The target is bacterial thioredoxin.

Target sequence: MSSPEALHVVCPHCHTTNRVQAAQLGSAPDCGSCHRPLFTGEPLALDASSFDRHVARSHLPVVVDFWAPWCGPCRQMAPAFAQAARELEPRVRLAKLDTEAHPAIAARYGIRSIPTMILFRGGQEAARISGALGAADIARWVQSV

Starting binder: NRRELEREYERVARRVREFLERARETGYRPPSRKDIEKFKRRLRRLRRKLRREGLEDFEIILFFMEDQL

This is the structural model for those sequences.
Amino acid sequence: MSSPEALHVVCPHCHTTNRVQAAQLGSAPDCGSCHRPLFTGEPLALDASSFDRHVARSHLPVVVDFWAPWCGPCRQMAPAFAQAARELEPRVRLAKLDTEAHPAIAARYGIRSIPTMILFRGGQEAARISGALGAADIARWVQSV
Amino acid sequence: NRRELEREYERVARRVREFLERARETGYRPPSRKDIEKFKRRLRRLRRKLRREGLEDFEIILFFMEDQL
Repeated sequence: MSSPEALHVVCPHCHTTNRVQAAQLGSAPDCGSCHRPLFTGEPLALDASSFDRHVARSHLPVVVDFWAPWCGPCRQMAPAFAQAARELEPRVRLAKLDTEAHPAIAARYGIRSIPTMILFRGGQEAARISGALGAADIARWVQSV
Repeated sequence: NRRELEREYERVARRVREFLERARETGYRPPSRKDIEKFKRRLRRLRRKLRREGLEDFEIILFFMEDQL
């Protein structure tokens, strides 16, 4: 596992990689580049330019919700996903990827239904689950993987 | 041609998006199952054309949309 040294935390606002001591994750660290909080308690909206920065460069696990605005079950899950972000930060980054806006990314990960959540560790897919889940189930799933 | 197919995709995707938004409104009256199936067959035809022309990104979106119908 990572040492007690710095962890790489990617800023949800400017996407700069930050070095944060593991002991300081819970101390509301700010980005060294843009000076905004590294953890907002809200899911991060990814796009084509930020997706790989967060998934590949973060030492934190990253959960990505692959969704679309017109998808009913996706919209039903959104509040639960937001609640899970509040509960799991700073240990886990929760993010969202609009598949209609970014279909090439959805294709790259073989998304066959939405919503689908994928958990990434060290840039690698560790697990995925499809279908709308409640906040407790999302948290349980993330913790069990 | 490819450009023409892309424009067809945009028109169809807009119509499906609008339909799915209306389906969530209070008092919405859904089309018959028969009409929905006819529309799904049209979507599948368009998806095949998109795949044939190498427009898999658009095809995948219509696939997700069809699944919501």

All structures and binding outcomes here come from computation, not from measurement.

Q: Trial 1 makes the binder mutations L20→Y/F63→M/M65→V. How does it compare with the starting design?

A: It ranks lower. In the start, L20 on helix 1 and M65 on helix 3 lie against target W70, while F63 meets target R112. The variant cannot be placed reliably on the target, so its contacts are unknown and no single mutation can be blamed.

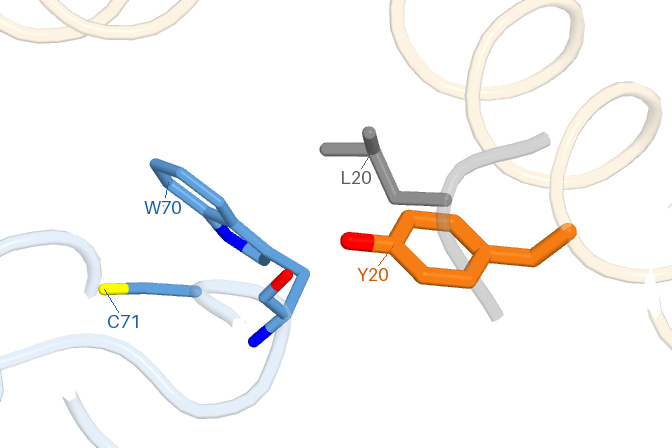
L20→Y near target W70 and C71, overlaid on the earlier pose, with the old side chain gray, the new one orange and target residues blue. Here and below, any dashes link polar atoms that lie close in one sampled model; the text goes by what most predictions agree on, which may be fewer bonds.

Q: What does L20→H/E21→K/D57→N do in trial 2?

A: It is predicted to weaken binding. Binder L20 rests on target W70, E21 only grazes it, and D57 on helix 3 touches target P103 and A104. A more polar residue at 20 may suit the tryptophan ring less well, but the variant's placement is too uncertain to tell.

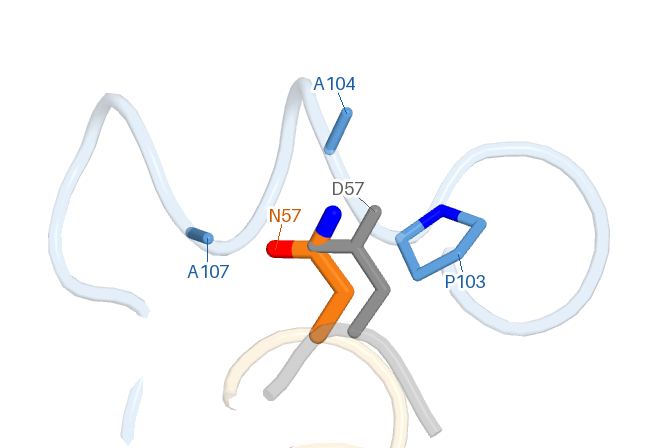
D57→N with target P103, A104 and A107.

Q: How does trial 3, L20→A/R24→T/D57→M, fare?

A: The calculation disfavors it, and no dependable binding mode emerges. Threonine removes the positive charge that binder R24 holds near target R75, but any relief may be outweighed by shortening L20 beside target W70 or lengthening residue 57. The start remains the current lead.

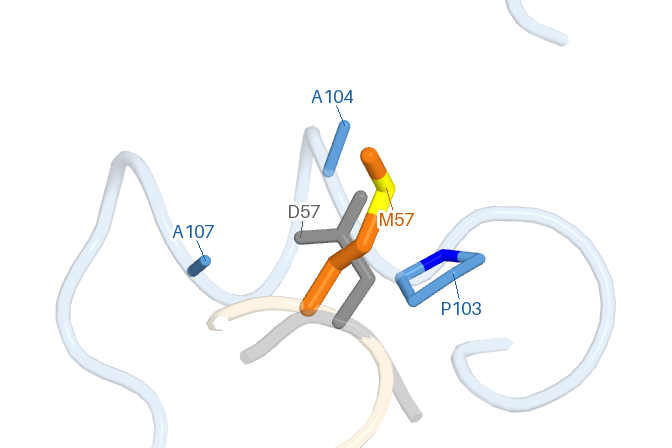
D57→M with target P103, A104 and A107.

Q: Trial 4 brings F63→L/M65→F/Q68→N to helix 3. What follows?

A: This variant is predicted to bind worse. Binder Q68 lies against target W70 and C71 and hydrogen-bonds to the backbone of G72. The shorter asparagine might not reach as far, though the new pose is unresolved and the side chains facing target R112 and W70 change too.

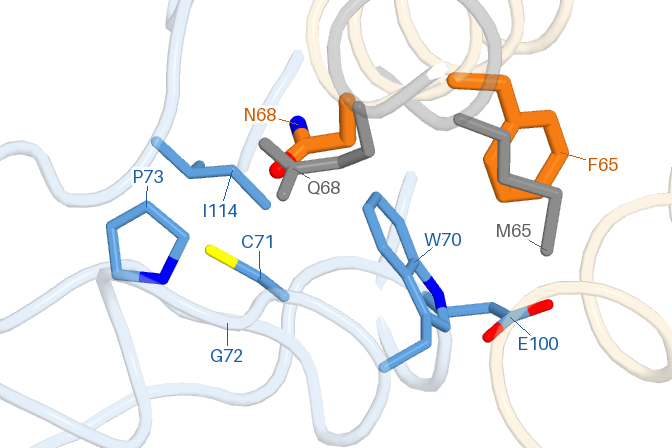
Q68→N/M65→F with target W70, C71, G72, P73, E100 and I114.

Q: What comes of I61→V alone in trial 5?

A: It ranks higher and becomes the current lead. Valine, one carbon smaller, touches the same target residues as isoleucine, E100 and P103. It may let helix 3 settle more comfortably, but the contacts themselves do not explain the gain.

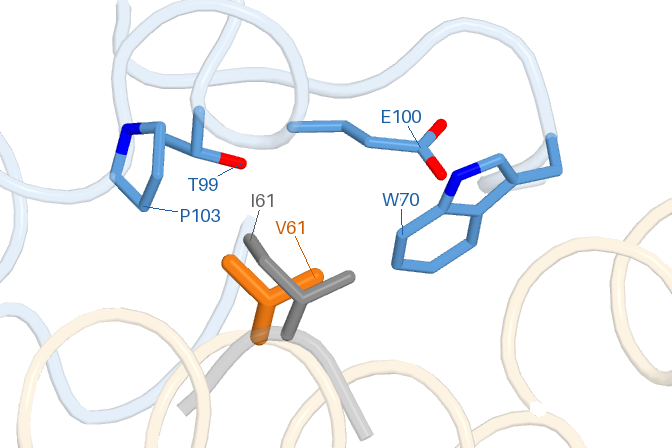
I61→V with target W70, T99, E100 and P103.

Q: Trial 6 adds D57→L/F63→E/F64→H to the V61 design. What is the result?

A: It is predicted to bind far more weakly, with no trustworthy pose. Binder F64 spans target W70, T99, I111, R112 and I114, a largely nonpolar patch that histidine may suit poorly. The changes at 57, by target P103, and 63, by target R112, could also contribute.

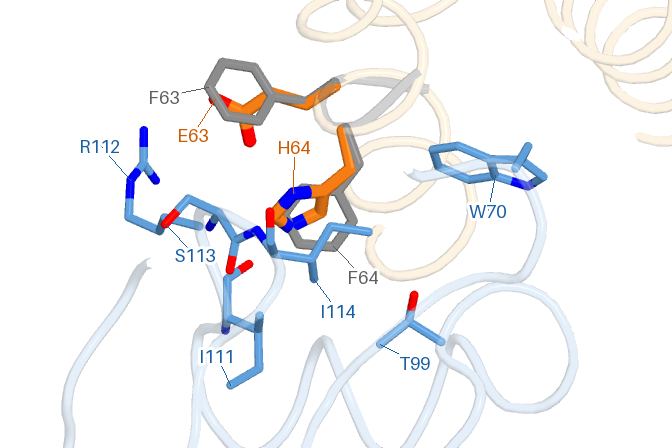
F64→H/F63→E overlaid on the earlier pose, with target W70, T99 and I111 to I114.

Q: And R24→K/F58→Y/F64→E in trial 7?

A: The design ranks much lower, and its position on the target is uncertain. Lysine keeps the positive charge near target R75, and binder F58 has no consistent contact to lose. The likeliest cause is glutamate at 64, since burying a charge against the target's isoleucines is costly, but this trial does not isolate it.

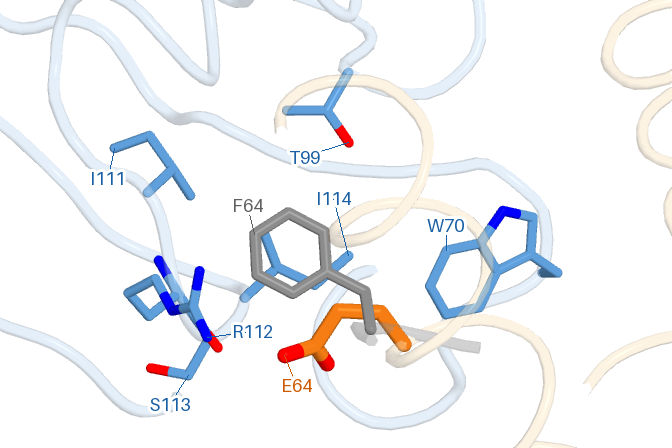
F64→E with target W70, T99 and I111 to I114.

Q: Trial 8 changes only M65→Y. How does the calculation respond?

A: It strongly disfavors the mutation. Methionine lies against target W70, whereas the tyrosine variant finds no convincing arrangement. A rigid ring may be unable to follow the shape that a flexible chain takes there.

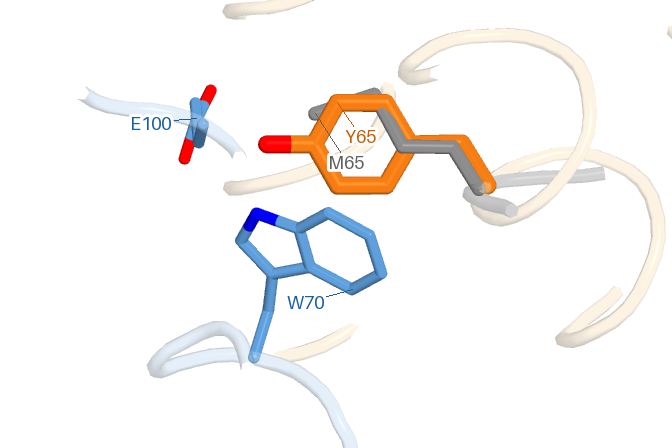
M65→Y overlaid on the earlier pose, with target W70 and E100.

Q: What happens with R17→Q/R24→M/Q68→M in trial 9?

A: Binding is predicted to weaken greatly, and the pose becomes unreliable. Binder R17 on helix 1 leans on target W70 and forms a salt bridge with target E100, which neutral glutamine cannot do. That loss may matter, though its effect cannot be separated from those of the methionines at 24, near target R75, and 68, near target W70 and C71.

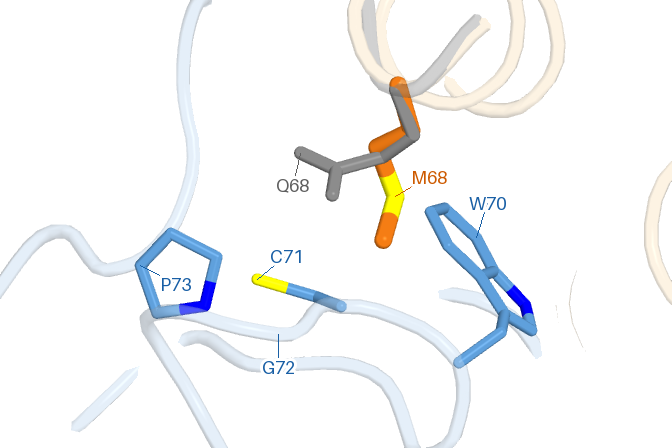
Q68→M overlaid on the earlier pose, with target W70, C71, G72 and P73.

Q: Where does M65→E leave the design in trial 10?

A: It ranks far lower, without a well-defined complex. Glutamate resembles methionine in length, but it would put a negative charge by target W70 and near target E100. That is probably a poor substitute for nonpolar contact with the ring.

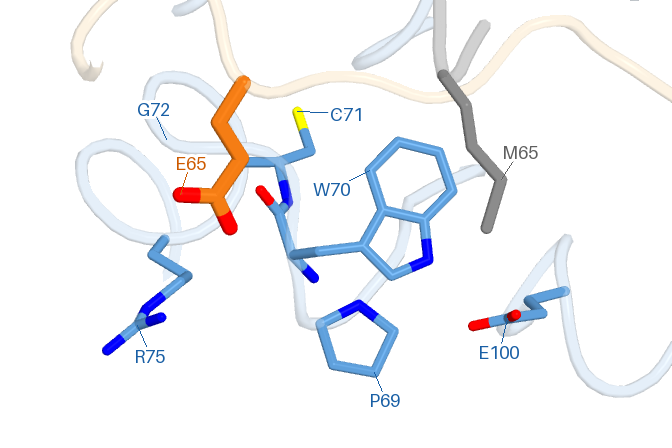
M65→E overlaid on the earlier pose, with target W70, E100 and their neighbors.

Q: Trial 11 combines D57→A/I60→L/Q68→H. What is the effect?

A: The set is predicted to strengthen binding and joins V61 in the current lead. Binder A57 still touches target P103, L60 reaches target A106 as well as A107, and H68 adds target I114 to W70 and C71. Binder F63 loses its contact with target R112. Wider coverage of nonpolar surface could explain the gain, but the three mutations share the credit.

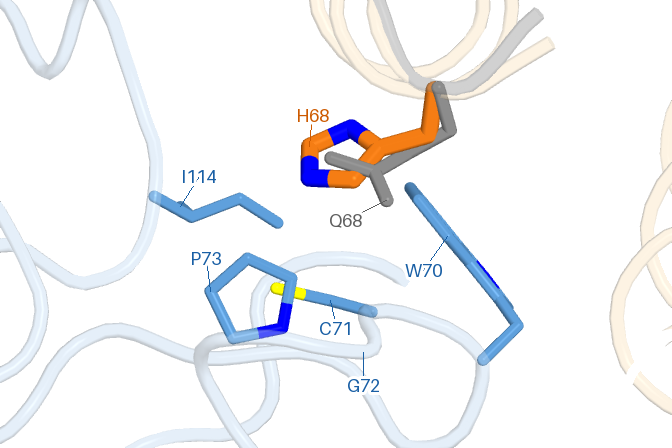
Q68→H with target W70, C71, G72, P73 and I114.

Q: How does A13→Y, on helix 1, perform in trial 12?

A: It is predicted to bind much worse. Alanine scarcely reaches target E100, while tyrosine presses against it and forms a hydrogen bond. Binder F63 also regains target R112, and H68 hydrogen-bonds to the backbone of target I114. However, binder V61 loses target E100, and F58 loses a contact that it makes with target P103 in the current lead. The large ring may displace helix 3, costing more than the new bonds return.

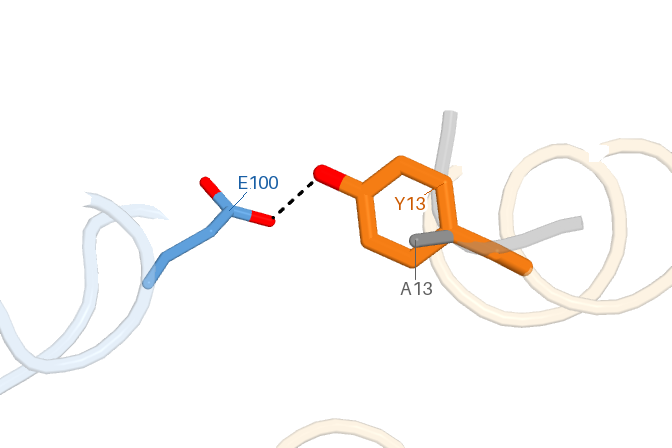
A13→Y with target E100.

Q: Trial 13 is the single mutation F64→Y. How does it rank?

A: It ranks far lower, and the binder no longer has a clear placement. Phenylalanine sits among target W70, T99 and I111 to I114. Tyrosine adds only a hydroxyl, which suggests that this site lacks either room or a partner for that polar group.

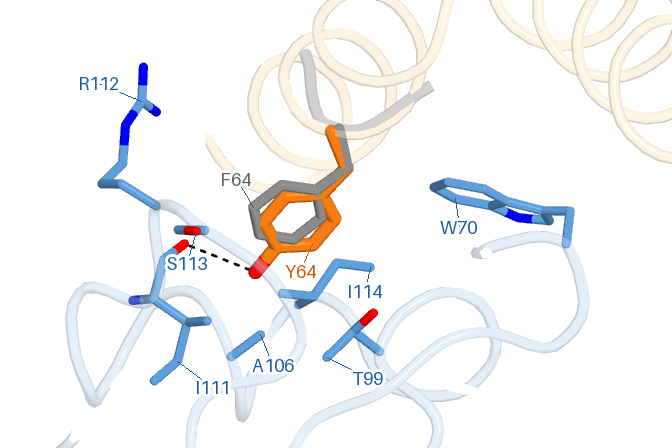
F64→Y with target W70, T99, A106 and I111 to I114.

Q: What about M65→L in trial 14?

A: It is predicted to bind much more weakly, with no credible pose to inspect. Leucine is nonpolar like methionine, but branched and shorter. Together with the tyrosine and glutamate results, this suggests that the contact with target W70 depends on a slender, flexible, uncharged chain.

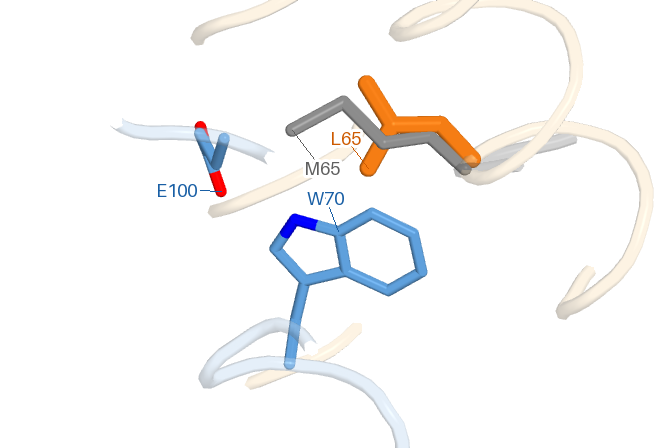
M65→L with target W70 and E100.

Q: What does trial 15 show for F64→L?

A: The calculation favors it, and L64 enters the current lead. Leucine keeps target R112, S113 and I114 but gives up W70, T99 and I111. Meanwhile, binder E59 gains a salt bridge with target R112 and L60 comes to rest against that arginine, although binder R47 brings a like charge close. A smaller nonpolar side chain may let helix 3 fit better along this loop, despite touching fewer residues itself.

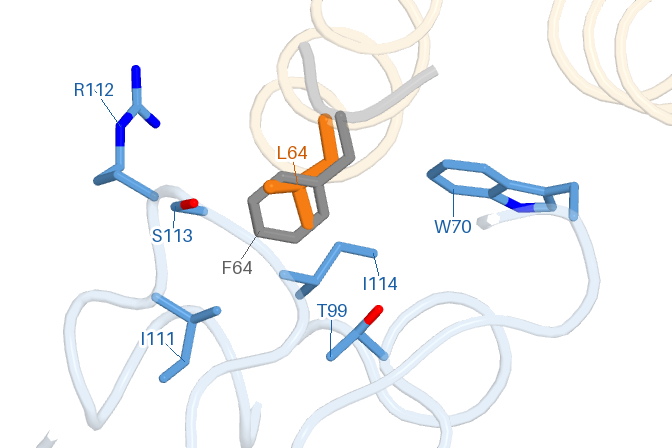
F64→L with target W70, T99 and I111 to I114.

Q: Trial 16 makes Y9→F/P30→G/L43→V, in helix 1, a loop and helix 2 respectively. What is the outcome?

A: The variant ranks lower. None of these positions touches the target consistently before or after, and the only new contact is binder R24 against target R75. The contacts offer no clear explanation, though a looser loop or weaker internal packing might unsettle the binder's fold.

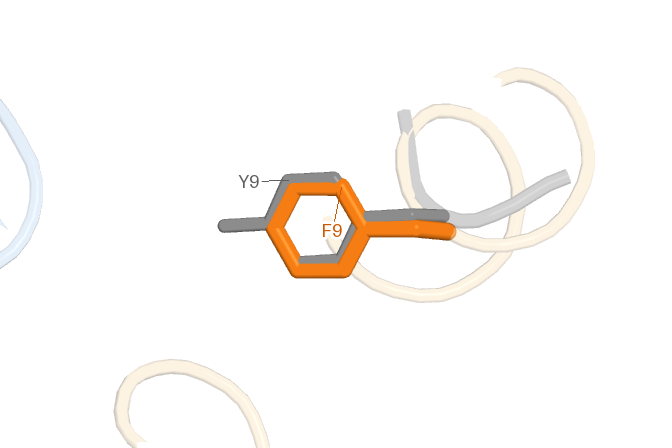
Y9→F, with no target residue near enough to be drawn.

Q: How does F63→N/L64→I/H68→Q turn out in trial 17?

A: It is strongly disfavored by the calculation. Binder N63 keeps F63's contact with target R112 and adds hydrogen bonds to its side chain and backbone. Q68 trades packing on target I114 for a hydrogen bond to its backbone. I64 touches target W70 and I114 but leaves R112 and S113, and binder L60 also loses R112. The added bonds apparently do not repay the lost packing, although no mutation is tested alone.

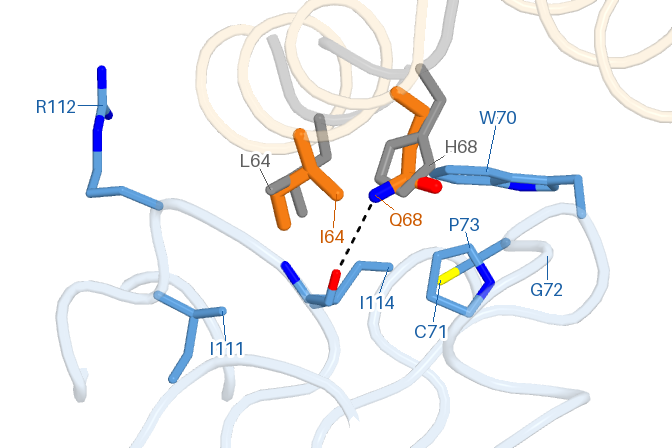
L64→I/H68→Q with target W70, C71, I111, R112, I114 and their neighbors.

The best design overall comes from trial 15 and carries D57→A/I60→L/I61→V/F64→L/Q68→H. It ranks far higher than the start, and its interface is predicted with confidence.

Final binder: NRRELEREYERVARRVREFLERARETGYRPPSRKDIEKFKRRLRRLRRKLRREGLEAFELVLFLMEDHL

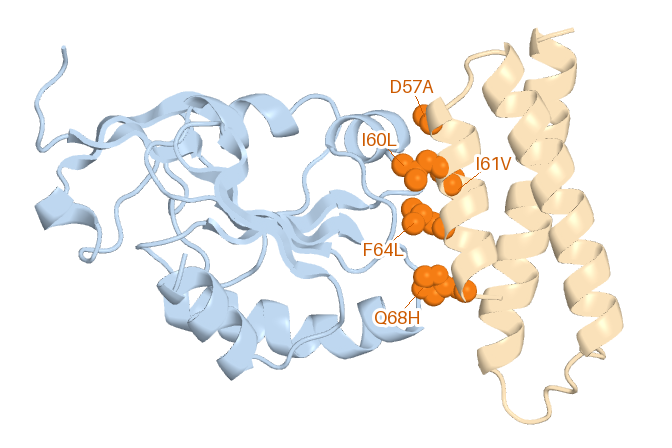
The final complex, with the target pale blue, the binder pale orange and the side chains that differ from the start as orange spheres.

Against this target, the predictions favor a binder whose helix 3 lays modestly sized nonpolar side chains along the surface. Valine at 61 suits target E100 and P103, and leucine at 64 suits the target loop from R112 to I114. A57, L60 and H68 are favored as a group, reaching target P103, A106, A107 and I114. Target W70 is surrounded by binder R17, L20, E21, M65 and H68, and methionine is preferred at 65 over every replacement tried. Binder R17 and E59 supply salt bridges to target E100 and R112, and F63 also lies against R112, though none of these is tested alone.

The predictions argue against tyrosine at 13, polar or charged groups at 64, and rings, branches or negative charge at 65. They also caution against trading close packing for extra hydrogen bonds, or assuming that positions away from the interface are free to change.